# Fitting a Nanobody to a Charged Sulfurtransferase Surface

The site on this sulfurtransferase mixes lysine, arginine and glutamate with exposed tyrosine, valine and proline. A binder must cover the nonpolar groups while compensating the charged ones for any water it displaces.

Target sequence: MYGEEMTLADLERDNNGYLKDLNEWNEDIAVELSKEEGITLTDDSFKLINFLRNEYINNNANQPNERNMVKSLKDDWKGKLSTKELYVLFPKGPAKQAGKIAGLPETKRKGGY

Starting nanobody: EVQLVESGGGLVQPGGSLRLSCAASGRTFSRYIMGWFRQAPGQEREFVALIDKSSSDPDYSDSAKGRFTISRDNAKNTVYLQMNSLKPEDTGVYFCAALSDDDVSLSYWGQGTQVTVSS

The two are predicted to dock like this:
């Protein structure tokens, strides 16, 4: 542990590739996850990632929907923010893909999503 | 409520072209961000092209840029995807989507149309 760098390969993940321990996440892990997803993270990407982590860690494990993301991030966004911009950042879905890259548990809906 | 019906898919050889159409019915079409998503076999559905309510600058995935063109005709409640220079990796089911941009509207998805690019 002392003097070692942890990489994504060192971390436990569930069958769908989600981190089992969100406390092992850092921005370098996020970049590794994004490479698996085929996307490049930008400053705007990290605004959403950090928002999702804050909501989960500090707000009773809240997992915002796309509308809540737009509403919450709009005031600090440079330029237009709508659902379209979130899909540009996360083509497989801002809730699912950004949440996975944020090292958060898979989102679920009633009835097994 | 919006209903979306895709058409125009089919089998095409590499290098060929297809034009997809999505007819929308129900509530005001012009309120939605419209787009195309695709799902290849064994893959997750992903963004291909989106166009805002005003038909201003569209956005494309990296794989679609330069080859695909999205457009919308609000008078006809229709969105289009012109696909040129098709490649086998473009094979998949293409879904039309109407994405909500307000507090109360739901997002809607079509049933999809198959595009197969194969020699």
């Amino acid at each position: 542990m002392y003097g070692e760098e942890m990489t994504l390969a060192d971390l436990e993940r569930d069958n769908n590739g989600y981190l089992k321990d969100l406390n092992e996440w850092n921005e370098d892990i996020a970049v590794e996850l994004s490479k698996e997803e085929g996307i490049t993270l930008t400053d705007d990407s990290f605004k959403l990632i950090n928002f999702l982590r804050n909501e989960y860690i500090n707000n009773n494990a809240n997992q915002p929907n796309e509308r809540n993301m737009v509403k919450s991030l709009k005031d600090d966004w440079k330029g237009k923010l709508s659902t379209k911009e979130l899909y540009v950042l996360f083509p497989k879905g801002p809730a699912k893909q950004a949440g996975k890259i944020a090292g958060l548990p898979e989102t679920k809906r009633k009835g097994g999503y | 409520e919006v209903q979306l019906v895709e058409s125009g898919g089919g089998l095409v050889q590499p290098g060929g072209s297809l034009r997809l159409s999505c007819a929308a019915s129900g509530r005001t079409f012009s309120r939605y961000i419209m787009g195309w998503f695709r799902q290849a076999p064994g893959q997750e559905r992903e963004f291909v092209a989106l166009i805002d309510k005003s038909s201003s600058d569209p956005d494309y995935s990296d794989s679609a840029k330069g080859r695909f063109t999205i457009s919308r005709d609000n008078a006809k409640n229709t969105v289009y995807l012109q696909m040129n220079s098709l490649k086998p990796e473009d094979t998949g089911v293409y879904f039309c989507a109407a994405l909500s941009d307000d507090d109360v509207s739901l997002s809607y998805w079509g049933q999809g149309t198959q595009v197969t690019v194969s020699s």

Numbering runs sequentially along each chain, without an antibody scheme. All structures and binding effects here are computed predictions, not measurements.

Initially, nanobody framework residues F37 and F47 rest against target Y87, while the binding loops CDR2 and CDR3 reach target lysines. Each candidate is made from the parent, the best design so far. Mutations always refer to the nanobody.

## The edge of CDR2

Carrying S55T, the modelled complex appears more stable than the parent's. Neither serine nor threonine holds a steady target contact, so any benefit is probably indirect; nearby binder D52 now lies against target K84. S55T is kept.

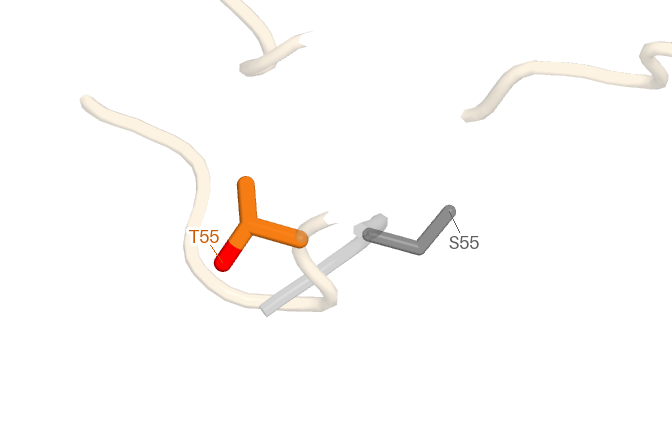
S55T, with no target residue close enough to draw; close-ups show old side chains in gray, new ones in orange and target residues in blue. Throughout, dashed lines are the polar contacts of just the one model drawn; the discussion ignores those that don't recur across predictions.

## The flanks of CDR3

Relative to the parent, S100A with S107L is predicted to strongly disfavor complex formation. Binder S100 makes a backbone hydrogen bond to target T83 beforehand, and S107 has no steady partner. The candidate cannot be placed reliably on the target, and neither mutation can be blamed separately. Both are dropped.

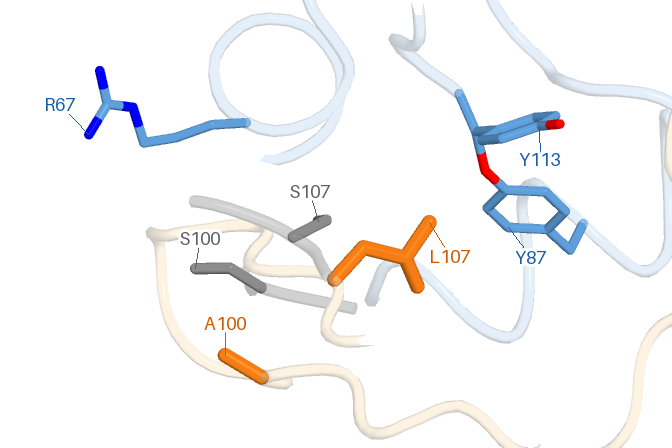
S100A and S107L, with target R67, Y87 and Y113.

Following S107R alone, the nanobody is expected to bind far more weakly. Again no dependable binding geometry emerges. The serine has no steady contact to lose, which suggests that arginine's bulk or charge is hard to accommodate. The parent stands.

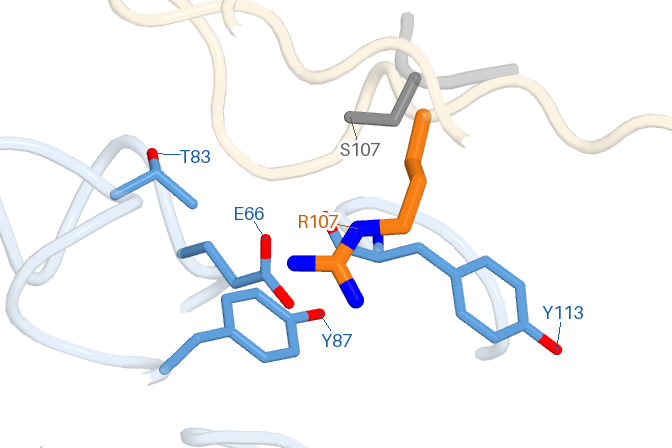
S107R laid onto the earlier design's pose, with target E66, T83, Y87 and Y113.

With L99T, the computed complex appears much less stable. Leucine nestles against target T83 and Y87, whereas the threonine candidate has no well-defined placement. A shorter, more polar side chain probably cannot cover that methyl group and aromatic ring. Leucine stays.

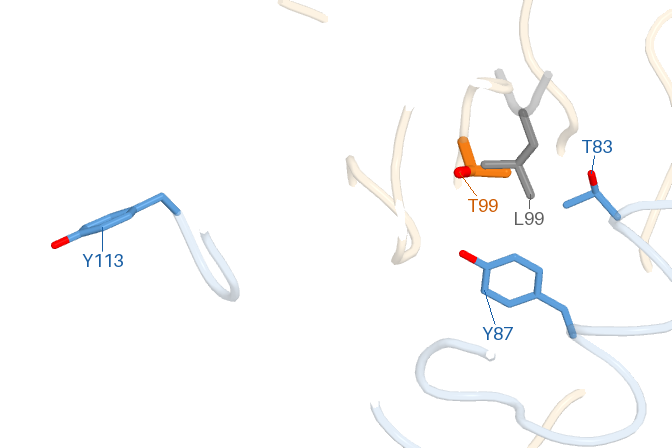
L99T, with target T83, Y87 and Y113.

## The acidic residues of CDR2 and CDR3

Relative to the parent, D103P with S105D is predicted to favor complex formation. Binder position 103 trades a salt bridge with target K71 for packing against R67 and K71. Binder position 105, previously just grazing target R67, gains a backbone hydrogen bond to it.

Lysine and arginine have hydrocarbon stems that can support a proline ring, and proline may also stiffen the loop. The two contributions cannot be separated, and both mutations carry forward.

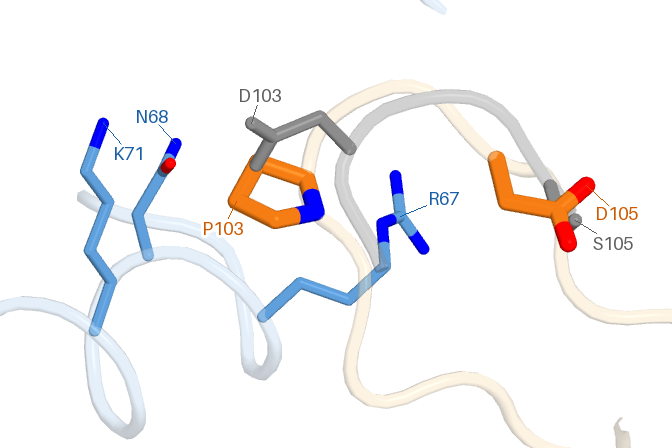
D103P and S105D, with target R67, N68 and K71.

Following D59N and D101N, predicted binding is weaker. Binder position 59 still lies against target K84 and V88 and sheds a repulsion from E85, but its salt bridge with K84 becomes a hydrogen bond. Binder position 101 keeps its packing with target S82 and hydrogen bonds to T83. Leaving position 59 without any ion pair may be the cost, although either lost charge could matter. Neither mutation is kept.

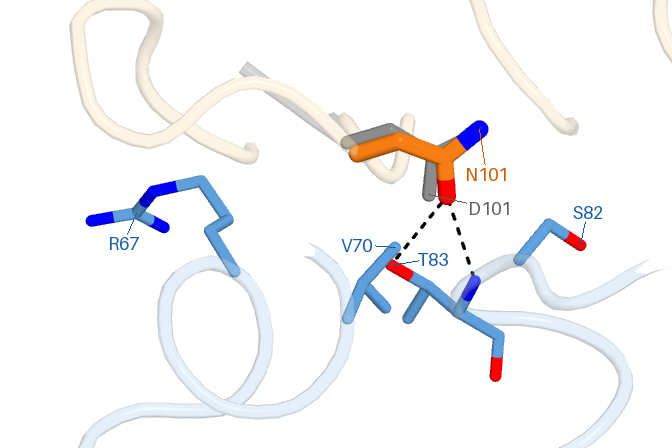
D101N, with target R67, V70, S82 and T83.

Carrying S100E and D102Y, the modelled complex appears far less stable. Binder E100 retains the backbone bond to target T83 but presses its negative charge against target E66. Binder Y102 only brushes target R67, where aspartate made a backbone hydrogen bond, and binder P103 and D105 lose their contacts too. Repulsion, added bulk or both may displace the loop. The pair is discarded.

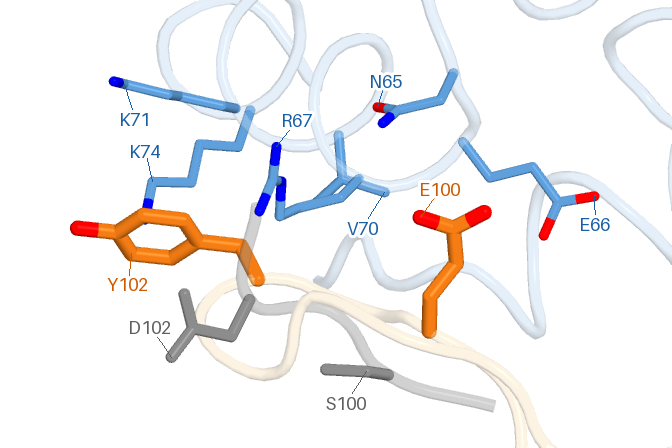
S100E and D102Y, with target residues including E66, R67, V70 and K71.

Relative to the parent, D59R with L106A is computed to favor association. Arginine preserves the packing against target K84 and V88 and turns the repulsion from E85 into a salt bridge. Target K84, no longer paired with position 59, pairs with binder D52. Binder position 106 skims target R67 before and after, while binder S107 gains a hydrogen bond to that arginine.

Better charge matching is a plausible explanation, since the adjacent target lysine and glutamate now each have a partner, but L106A may contribute. Both mutations join the parent.

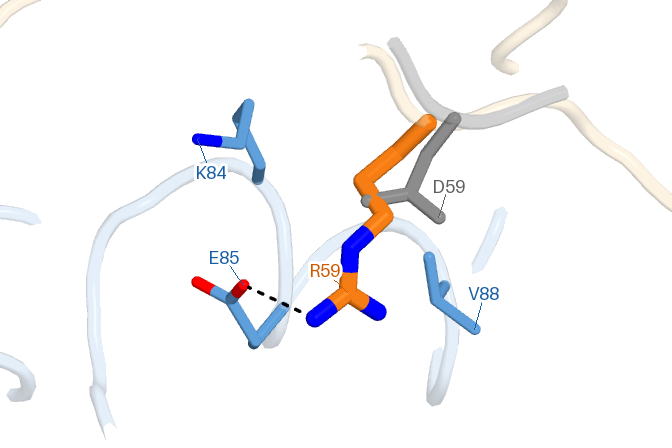
D59R, with target K84, E85 and V88.

## Where CDR3 meets target E66 and R67

Following A106L and S107R, the nanobody is expected to bind more weakly. The restored leucine finds no steady partner. Arginine replaces serine's hydrogen bond to target R67 with a salt bridge to E66 and packing against Y113. Meanwhile, binder I33 loses target K84, and binder L99 and S100 lose target T83. These losses may outweigh the gains, and the parent is retained.

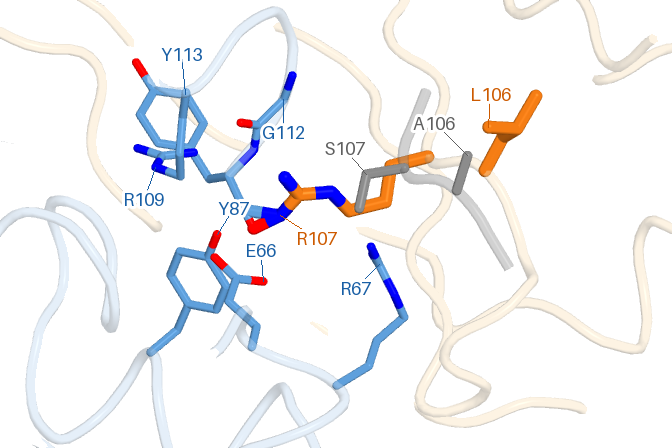
A106L and S107R, with target residues including E66, R67, Y87 and Y113.

With S56D and S107R, the predicted complex appears less stable. Binder position 56 makes no lasting contact in either form. Position 107 again exchanges target R67 for E66, while binder L99 loses target T83 and Y87, and binder S100 loses its backbone bond. The recurrence points toward the arginine. Neither mutation is adopted.

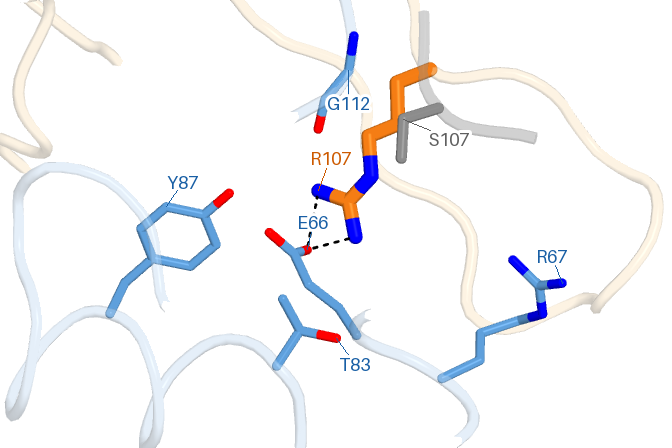
S107R, with target residues including E66, R67, T83 and Y87.

Relative to the current parent, S107R alone is predicted to disfavor complex formation. In place of the hydrogen bond to target R67, it forms a salt bridge with E66 and a hydrogen bond to Y87. Yet binder L99 and S100 lose target T83, and binder D101 loses its packing against target V70. Arginine alone thus suffices to disturb the modelled loop, probably because fitting its long side chain shifts the neighbors. Serine stays.

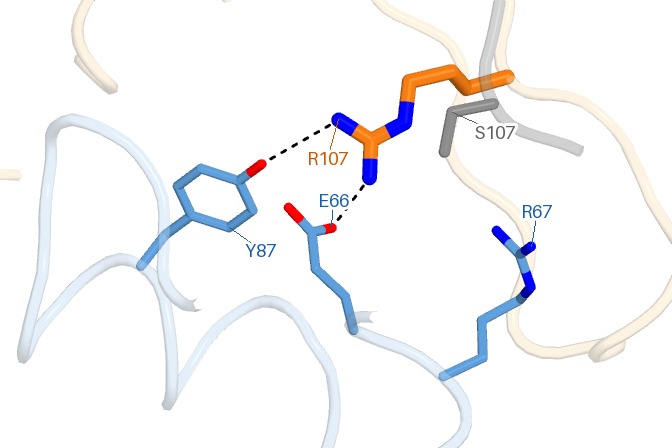
S107R, with target E66, R67 and Y87.

## The outer positions of CDR1 and CDR2

Following S54D, the nanobody is expected to bind about as strongly as before. Neither residue engages the target steadily, so the added charge presumably faces water. The mutation is not kept.

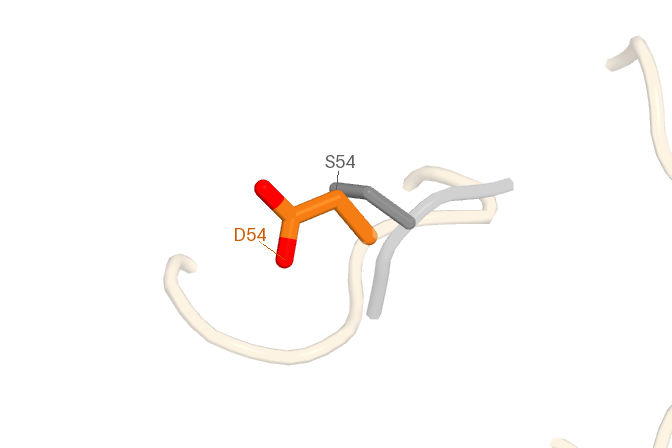
S54D, with no target residue near enough to draw.

Carrying S30G, the modelled complex appears about as stable as the parent's. This CDR1 position has no persistent target contact with or without its side chain, consistent with a peripheral role. The parent is unchanged.

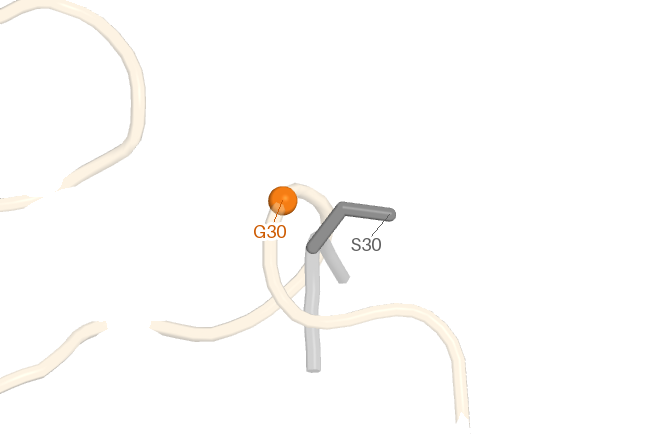
S30G, with no target residue within drawing range.

Relative to the parent, S54D with S107R is computed to disfavor association. Binder D54 remains unengaged, while R107 again trades target R67 for E66 and Y87, with the same loop contacts to target T83 and V70 lost. The single mutations suggest that arginine accounts for the decline. The pair is dropped.

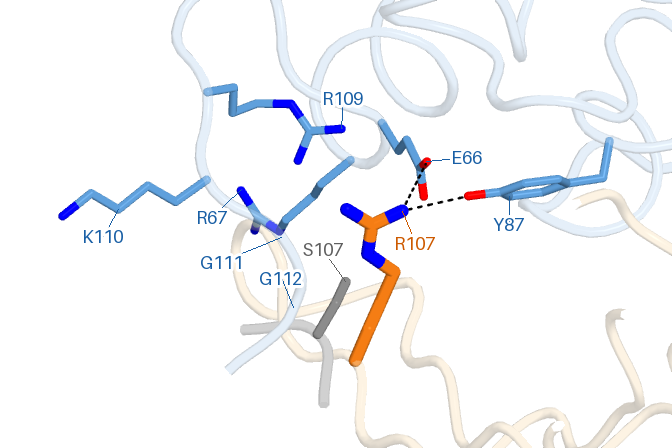
S107R, with target residues including E66, R67 and Y87.

Following T28S and S107R, predicted binding is weaker. Binder position 28 has no steady contact either way, and R107 makes the same exchange of partners. Binder P103 and D105 gain contacts with target N65, but D105 also approaches the like-charged target E66. Binder I33 loses target K84, and binder L99 loses target T83 and Y87. The new contacts apparently fail to compensate, and the parent stands.

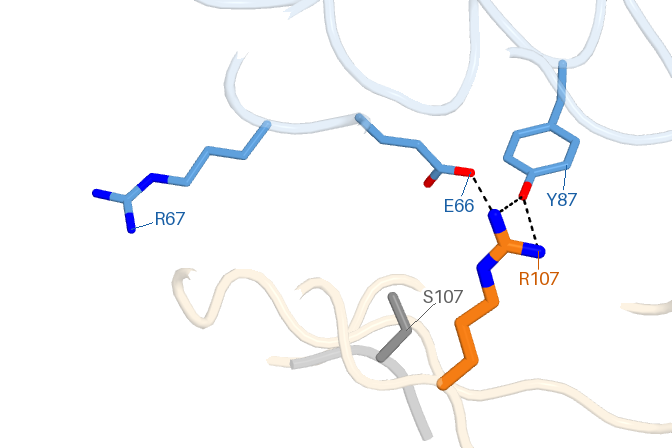
S107R beside target E66, R67 and Y87.

## The center of CDR3

With D101L, the computed complex appears far less stable. Aspartate lies against target V70 and S82 and hydrogen-bonds to both the backbone and side chain of T83. Leucine makes only a backbone hydrogen bond to target R67. Binder L99 and S100 also lose target T83, and binder P103 loses target K71. The aspartate probably anchors the loop through bonds that a hydrocarbon side chain cannot make, and it is retained.

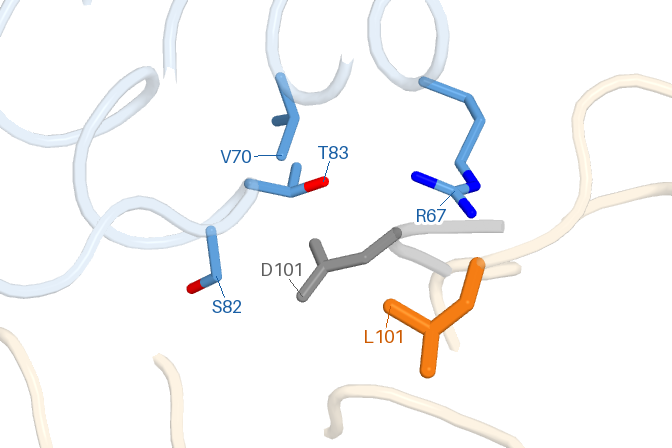
D101L, with target R67, V70, S82 and T83.

## The whole interface

The best design carries S55T, D59R, D103P, S105D and L106A, and its predicted binding is far better than that of the starting nanobody.

Final sequence: EVQLVESGGGLVQPGGSLRLSCAASGRTFSRYIMGWFRQAPGQEREFVALIDKSTSDPRYSDSAKGRFTISRDNAKNTVYLQMNSLKPEDTGVYFCAALSDDPVDASYWGQGTQVTVSS

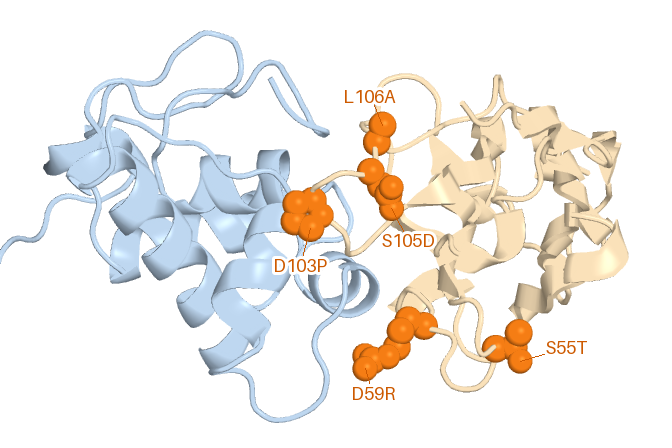
The final complex, with the target in pale blue, the binder in pale orange and side chains that differ from the start as orange spheres.

The predictions favor a nonpolar patch bordered by matched charges. Aromatic binder F37 and F47, never varied here, together cover target Y87, V88 and P91, while binder I33 and L50 lie against target K84. Around target T83, the preferred binder has a hydrophobic leucine at 99, a backbone hydrogen bond from a small residue at 100, and a hydrogen-bond acceptor such as aspartate at 101.

At the border, the favored design pairs binder E44 and D52 with target lysines and binder R59 with target E85. Binder P103, D105 and a compact S107 gather around target R67. Support for R59, P103, D105 and A106 comes only from paired mutations, whereas T55 helps alone without a steady contact.

The predictions argue against shortening binder L99 to threonine, making position 101 nonpolar, neutralizing 59 and 101 together, combining glutamate at 100 with tyrosine at 102, or placing arginine at 107. On this surface, a new salt bridge is not expected to repay the loss of CDR3's hold on target T83.